Biochemist: The site has a phenylalanine exposed on a strand, amid glutamines and aliphatic side chains. It belongs to the fibronectin type III domain of human fibronectin type III domain-containing protein 5, and the binder is an 88-residue minibinder.

Target: APVNVTVRHLKANSAVVSWDVLEDEVVIGFAISQQKKDVRMLRFIQEVNTTTRSCALWDLEEDTEYIVHVQAISIQGQSPASEPVLFKTPRE

Starting binder: GGGSLGPPPESKEEVRAGFEELRNSPLNDPRAAIRLHRRMQYAVNYLSEEEAEELYREAIEKAKSEHARRFARNMLENFRRLYRRLRQ

Here is the predicted structure of the unmutated complex.
């Protein structure tokens, strides 16, 4: 599973999620799960570049709490999810 | 914004089609794995727990390749963890 998931460049409507990978499996991409804390509908973003360690989140609502986690994708499916990270966008 | 491979599933039917595709897949191609993962991860948004469990179980039982069976098992485990989190 991806580790050290952090939220960077946090703005009212965007953020960057970054992570590290322990070298245990062949990775073909990553899936980022994004959820508003109070909403049961998830948004997923896939990154198919095996060297990518960050993903931009866009179209976020201001002053809103989000939960994110990251999973590695391999030909054998997906890794366990990373520990979730909670963050809150500022007001503009 | 964010990196993605085309639009996400827009319906329950698109999610269900992913399970059928997986069941029949040799799953020896990374692009197939990405495409199937993309569709099936949305099960939590569109399917009831009972419905998704049945589809995963069927895919595991009837998969035509060991790669597809392992993929289905891994996706089911992740579905269960995520669904449990969302209910709490």
């Amino acid at each position: 599973a991806p580790v050290n998931v952090t939220v960077r460049h946090l703005k009212a409507n965007s953020a960057v999620v970054s992570w590290d990978v322990l070298e245990d499996e062949v990775v073909i991409g990553f899936a980022i799960s994004q959820q508003k804390k109070d909403v049961r509908m998830l948004r997923f973003i896939q990154e198919v570049n095996t060297t990518t360690r960050s993903c931009a989140l866009w179209d976020l609502e201001e002053d809103t709490e989000y939960i994110v986690h990251v999973q590695a994708i391999s030909i054998q499916g997906q890794s366990p999810a990373s520990e979730p990270v909670l963050f809150k966008t500022p007001r503009e | 914004g964010g990196g993605s491979l085309g639009p996400p599933p827009e319906s329950k039917e698109e999610v269900r089609a992913g399970f059928e595709e997986l069941r029949n897949s040799p799953l020896n191609d990374p692009r197939a794995a990405i495409r199937l993962h993309r569709r099936m991860q949305y099960a939590v948004n569109y399917l009831s727990e009972e419905e998704a469990e049945e589809l995963y179980r069927e895919a595991i039982e009837k998969a035509k390749s060991e790669h597809a069976r392992r993929f289905a098992r891994n996706m089911l485990e992740n579905f269960r963890r995520l669904y449990r989190r969302l209910r709490q």

Structural biologist: That is the target's F44. All structures and binding changes here are computed, and none is confirmed by measurement. The binder's helix 2 lies across the target's I28, F44, Q46 and I73, while helix 4 follows the loop from Q76 to Q78 and reaches L42. Each mutant is compared with the parent, the best design so far.

Biochemist: Is L86E, in helix 4, a predicted improvement over the parent?

Structural biologist: No, it's on par. The leucine rests against the target's L42, whereas glutamate forms a salt bridge with R40 and a hydrogen bond to Q35. Polar contacts seem to compensate for the lost hydrophobic one, and the parent stays.

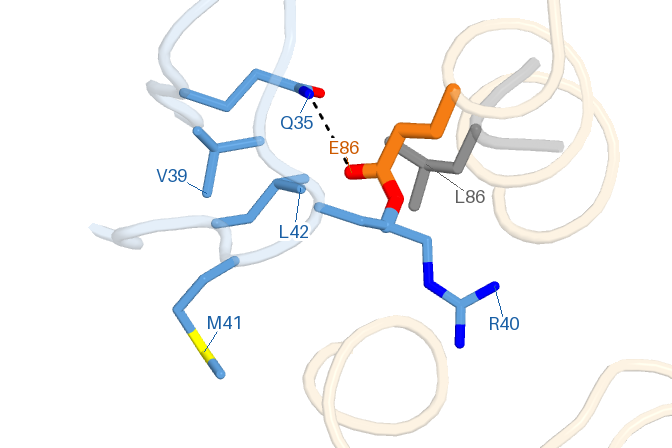
L86E near the target's Q35, R40 and L42, with the old side chain gray, the new one orange and target residues blue. Here and below, any dashes link polar atoms that lie close in one sampled model; the text goes by what most predictions agree on, which may be fewer bonds.

Biochemist: Would F71T, also in helix 4, be a step backward?

Structural biologist: Yes, predicted binding worsens. The phenylalanine covers the target's Q76 and G77, and with threonine the complex cannot be placed reliably. Glycine leaves the loop backbone accessible to a flat ring, which a short, branched side chain probably cannot replace.

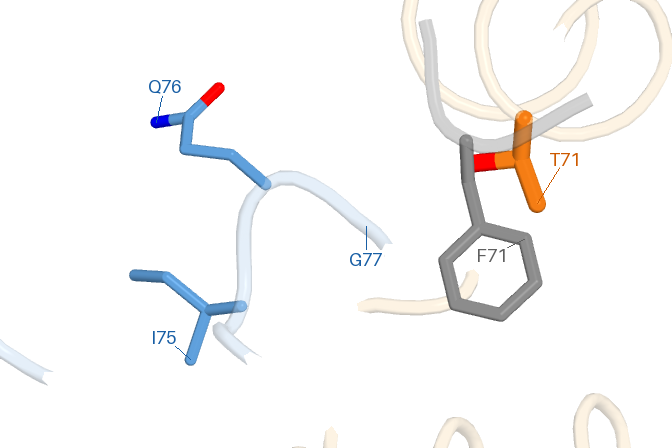
F71T beside the target's I75, Q76 and G77.

Biochemist: If the binder carried L5F in a loop, plus A33D and V44L in helix 2, would binding get stronger?

Structural biologist: No, it is predicted to weaken. F5 meets the target's Q46 and V48 more fully than leucine does, but D33 loses alanine's faint contact with I28, S74 and I75, and binder residue 44 shifts from the target's F44 to L42. The binder's N74 also loses its hydrogen bond to the Q76 backbone. No single mutation can be blamed.

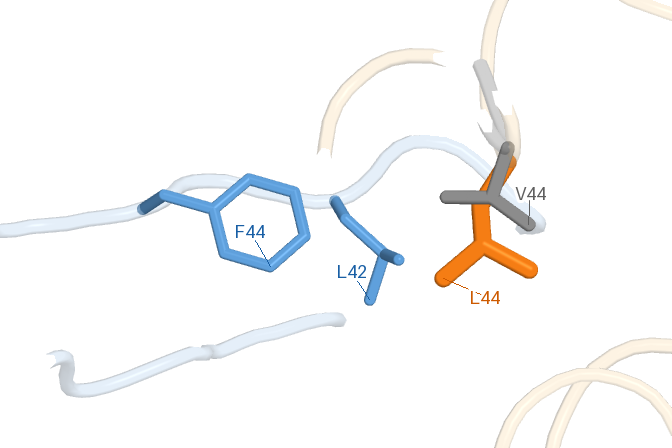
V44L with the target's L42 and F44.

Biochemist: Which way does binding move with Y42M in helix 2, together with N74H and M75L in helix 4?

Structural biologist: Downward, in the prediction. In the parent, Y42 leans on the target's F44, N74 bonds to the Q76 backbone, and M75 lies against Q78. The mutant has no dependable bound arrangement, so I can't describe new contacts or say which mutation matters most.

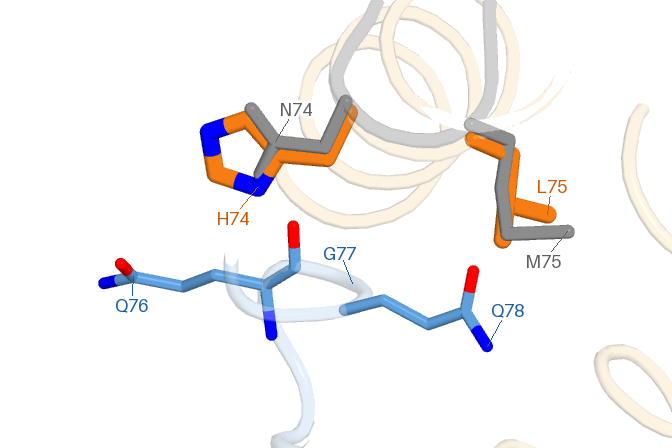
N74H and M75L along the target's Q76, G77 and Q78.

Biochemist: True or false: N74S alone strengthens binding.

Structural biologist: False; computed binding is essentially unchanged. Serine gives up the hydrogen bond to the target's Q76 backbone, but makes one to the Q78 backbone and sits against G77. Apparently either small polar side chain can hold this loop. We keep asparagine.

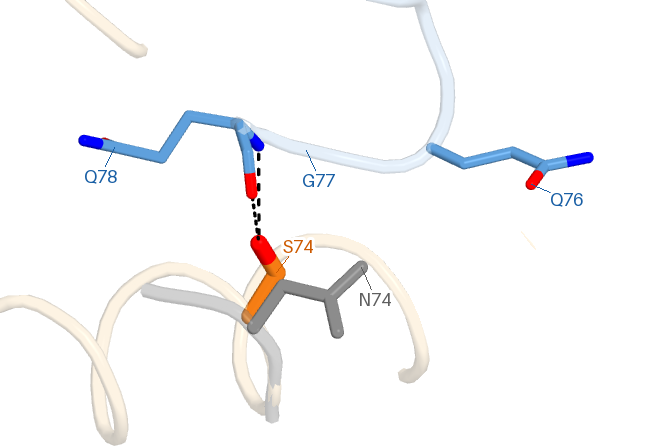
N74S next to the target's Q76, G77 and Q78.

Biochemist: Classify L27M, in a binder loop, as affinity-enhancing, affinity-reducing or neutral.

Structural biologist: Neutral, as modelled. Leucine and methionine both only graze the target's I75, so exchanging these hydrophobic side chains probably changes little. The parent stands.

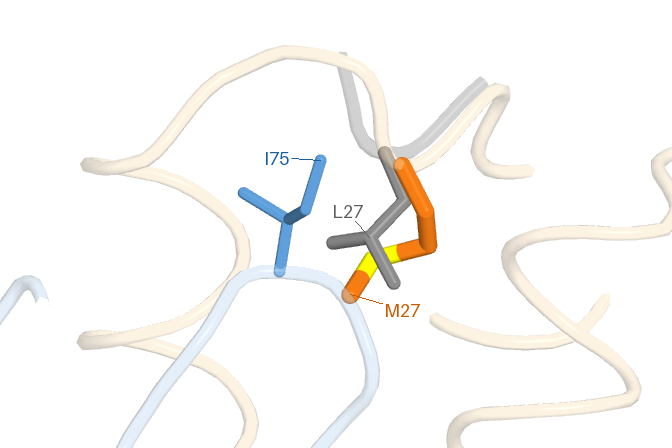
L27M near the target's I75.

Biochemist: Does H37T, in helix 2, improve on the parent?

Structural biologist: Yes, it's a predicted improvement. Threonine keeps histidine's contact with the target's I73 and Q78 but drops its hydrogen bonds to Q46 and Q78. The binder's Q41 now bonds to Q78 instead. Removing the rigid ring may let the surrounding side chains settle better. This mutant becomes the parent.

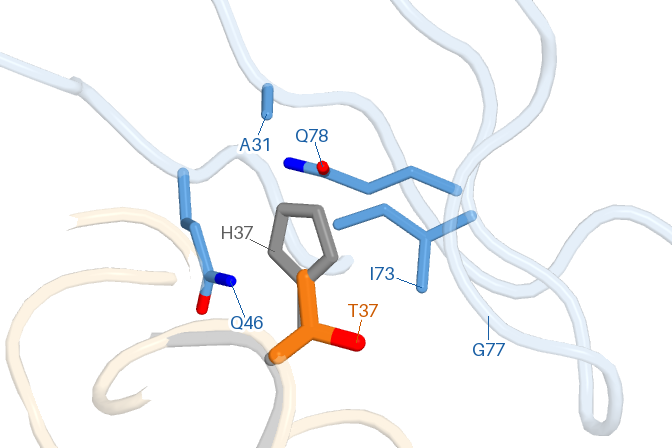
H37T among the target's Q46, I73 and Q78.

Biochemist: Would N45D, further along that helix, set the binder back?

Structural biologist: Yes, binding is expected to worsen. Both side chains touch the target's M41 and hydrogen-bond to the L42 backbone, and the mutant even adds a backbone bond from the binder's G1 to the target's W58. The contacts don't explain the loss, though desolvating a charged group may be costly here.

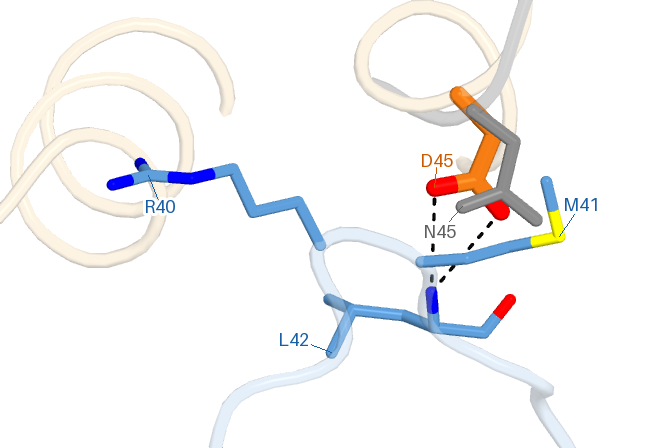
N45D beside the target's R40, M41 and L42.

Biochemist: With T37Y, would binding get stronger?

Structural biologist: No, it would weaken sharply, according to the prediction. Tyrosine retains the target's I73 and Q78 and reaches A31 too. However, the binder's I34 loses I73, N74 switches backbone partners, and N78 loses its bond to the target's Q78 backbone. I infer that the large ring disturbs the seating of both helices.

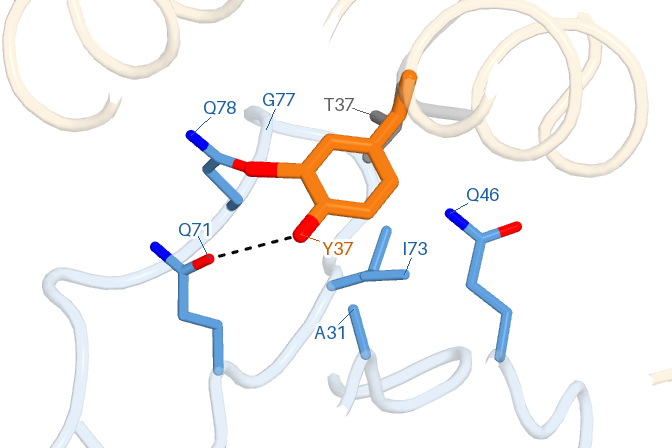
T37Y with the target's A31, I73 and Q78.

Biochemist: What is the direction of any change for Q41Y, a helical turn away?

Structural biologist: Steeply downward: predicted binding deteriorates. The glutamine lies against the target's F44 and hydrogen-bonds to Q78, while the tyrosine mutant yields no trustworthy pose. A slender, flexible amide probably fits between those residues where a bulky ring cannot.

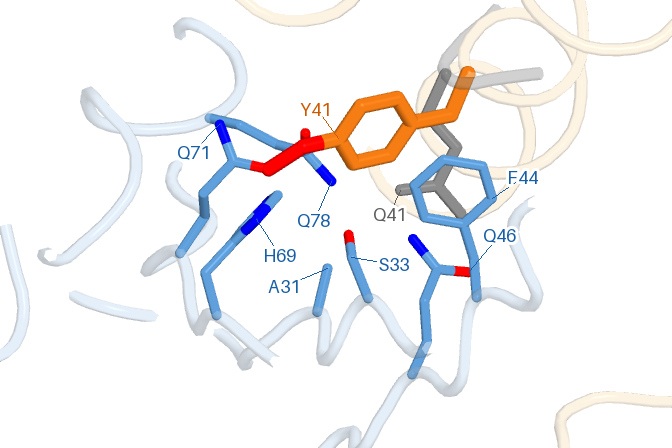
Q41Y amid the target's F44, Q46, Q71 and Q78.

Biochemist: True or false: N78S, in the binder's helix 4, strengthens binding.

Structural biologist: True, predicted binding improves. The asparagine bonds to the target's Q71 and to the backbone of Q78 and S79. Serine keeps Q71 and bonds to Q78 itself, while the binder's L86 gains contact with R40. A compact hydroxyl may suit this glutamine pair better. S78 joins T37 in the parent.

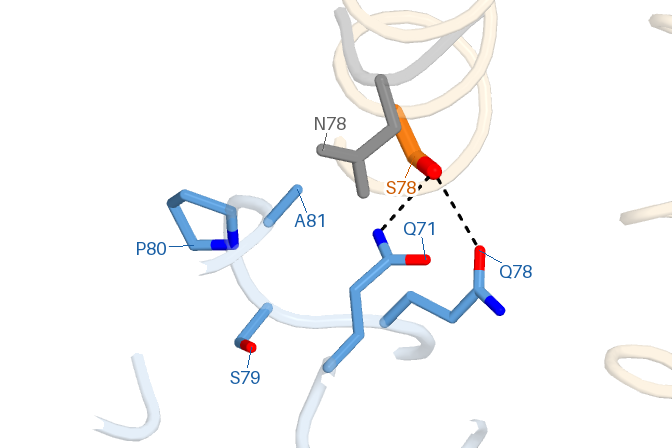
N78S facing the target's Q71, Q78 and S79.

Biochemist: How would you classify A32E, I34L and T37Q together, all in helix 2?

Structural biologist: Affinity-enhancing, by prediction. Binder residue 32 has no lasting target contact either way. L34 keeps isoleucine's contacts with the target's I28, V48 and I73, and adds Q46 through both packing and a backbone hydrogen bond. Q37 still touches I73 and Q78, and now bonds to Q46 and Q78, plausibly because its flexible amide can reach both. Elsewhere, the binder's Q41 releases Q78 and R85 gains a bond to Q35. This mutant can't apportion the credit, and all three mutations are carried forward.

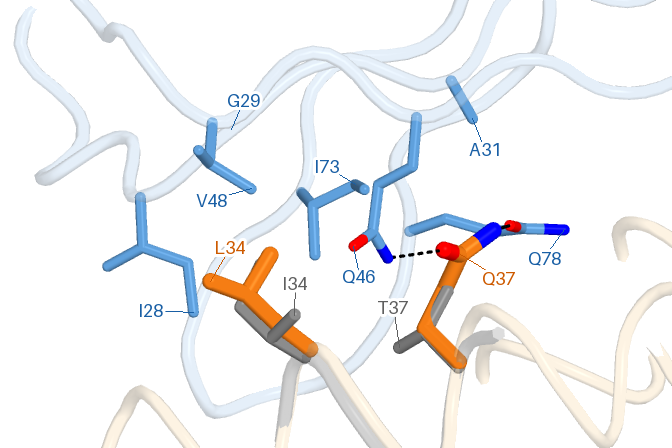
I34L and T37Q against the target's I28, Q46, V48, I73 and Q78.

Biochemist: Is Y83W, in helix 4, better than that parent?

Structural biologist: No, it's modelled as about level. Tyrosine makes no consistent target contact, while tryptophan reaches the target's R40. Aromatic rings can pair well with arginine, but this peripheral contact seems to add little, so Y83 stays.

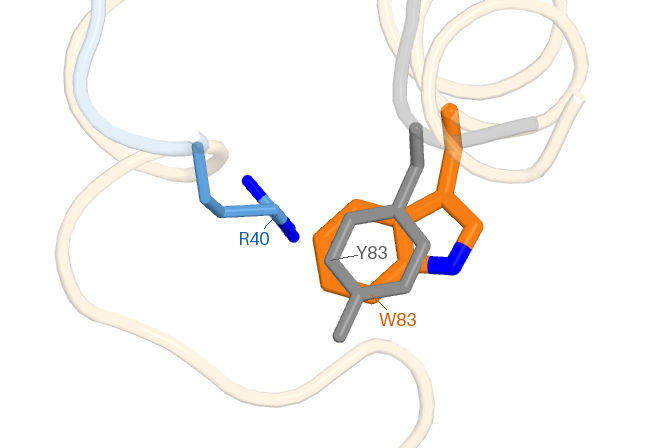
Y83W near the target's R40.

Biochemist: Would L27P and N28S in the loop, combined with Q37H, be a step backward?

Structural biologist: Yes, a large one in predicted binding. Both loop positions just brush the target's I75, before and after. H37 keeps I73 but loses glutamine's bonds to Q46 and Q78. The binder's L34 also leaves Q46, and R85 lets go of Q35 and H69. Histidine is a plausible culprit, given the earlier gain from replacing it, but proline could also distort the loop.

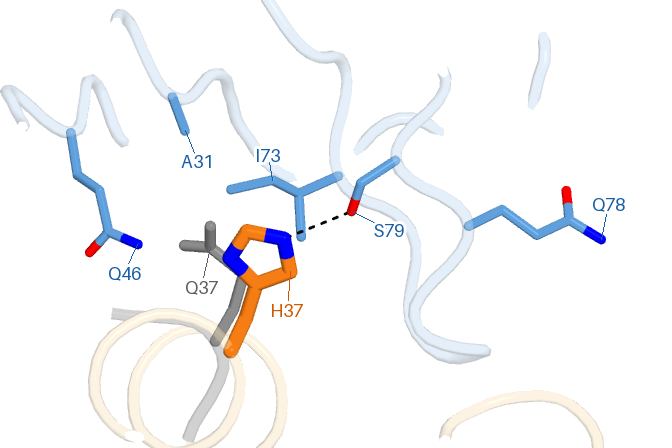
Q37H among the target's Q46, I73 and Q78.

Biochemist: If the binder carried Q37Y, with L82E and R85I in helix 4, would it bind more tightly?

Structural biologist: No, it is expected to bind much more weakly. Y37 reaches the target's A31 and bonds to Q71 and Q78, but loses the bond to Q46. E82 trades hydrophobic contact with L42 and F44 for a hydrogen bond to H69. I85 only skims Q35 and H69, where arginine bonds to both. The result agrees with tyrosine's earlier showing at 37, although any of these mutations could contribute.

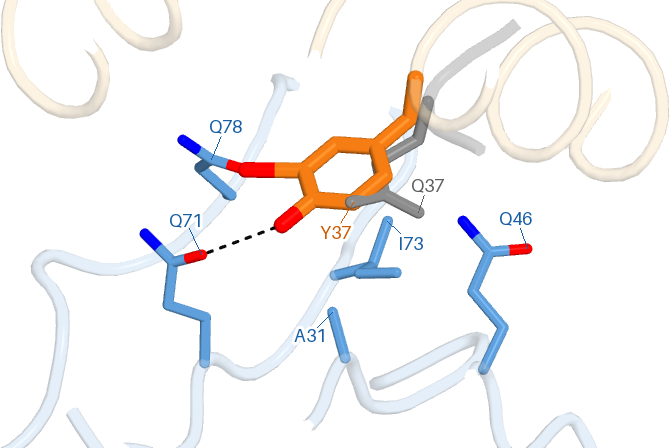
Q37Y with the target's A31, Q46, Q71, I73 and Q78.

Biochemist: And which way does binding go with the reversion L34I?

Structural biologist: Downward, as computed. Isoleucine still touches the target's I28, V48 and I73, but both the packing and the backbone bond with Q46 disappear, even though the binder's R38 regains contact there. This isolates leucine's benefit in this parent. Branching further from the backbone probably lets the helix sit better against Q46.

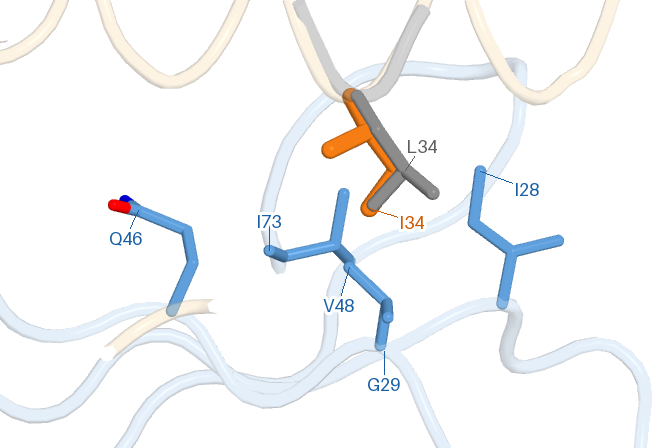
L34I beside the target's I28, Q46, V48 and I73.

Biochemist: Which design comes out best overall?

Structural biologist: The one carrying A32E, I34L, H37Q and N78S relative to the start. Its predicted binding is far better than the starting binder's, and its interface is modelled with confidence.

Final binder: GGGSLGPPPESKEEVRAGFEELRNSPLNDPREALRLQRRMQYAVNYLSEEEAEELYREAIEKAKSEHARRFARNMLESFRRLYRRLRQ

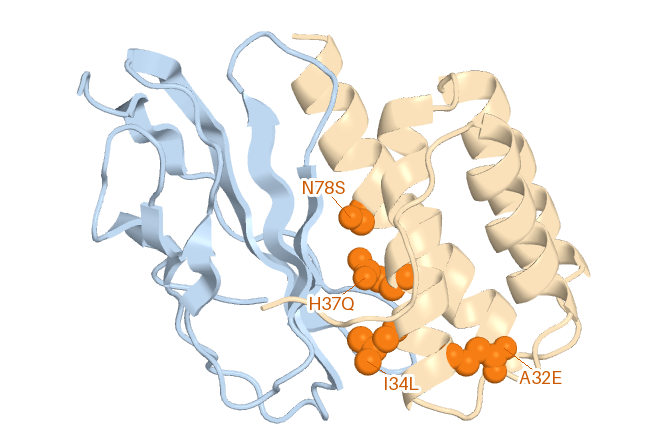
The final complex, with the target pale blue, the binder pale orange and side chains that differ from the start as orange spheres.

Biochemist: So what does this target want from a binder?

Structural biologist: The predictions favor hydrophobic cover around a polar center formed by the target's Q46, Q71 and Q78. On the binder's helix 2, they favor leucine at 34 against the target's I28, Q46, V48 and I73, and a ring-free polar residue at 37, glutamine in the best design. Position 41 prefers glutamine to tyrosine, and 45 prefers neutral asparagine for the target's L42 backbone.

On helix 4, they favor phenylalanine at 71 over the target's Q76 and G77, asparagine or serine at 74, and serine at 78. The best design also keeps Y42, V44 and L82 around the target's F44, M75 against Q78, and R85 bonded to Q35 and H69, but those binder positions change only in combinations, so their individual value is uncertain. Binder positions 27, 83 and 86 tolerate the single mutations tried.

The predictions argue against rings at 37 and 41, aspartate at 45, threonine at 71 and isoleucine at 34. They also caution against adding contacts for their own sake, since tyrosine at 37 reaches more of the target yet is predicted to bind far worse.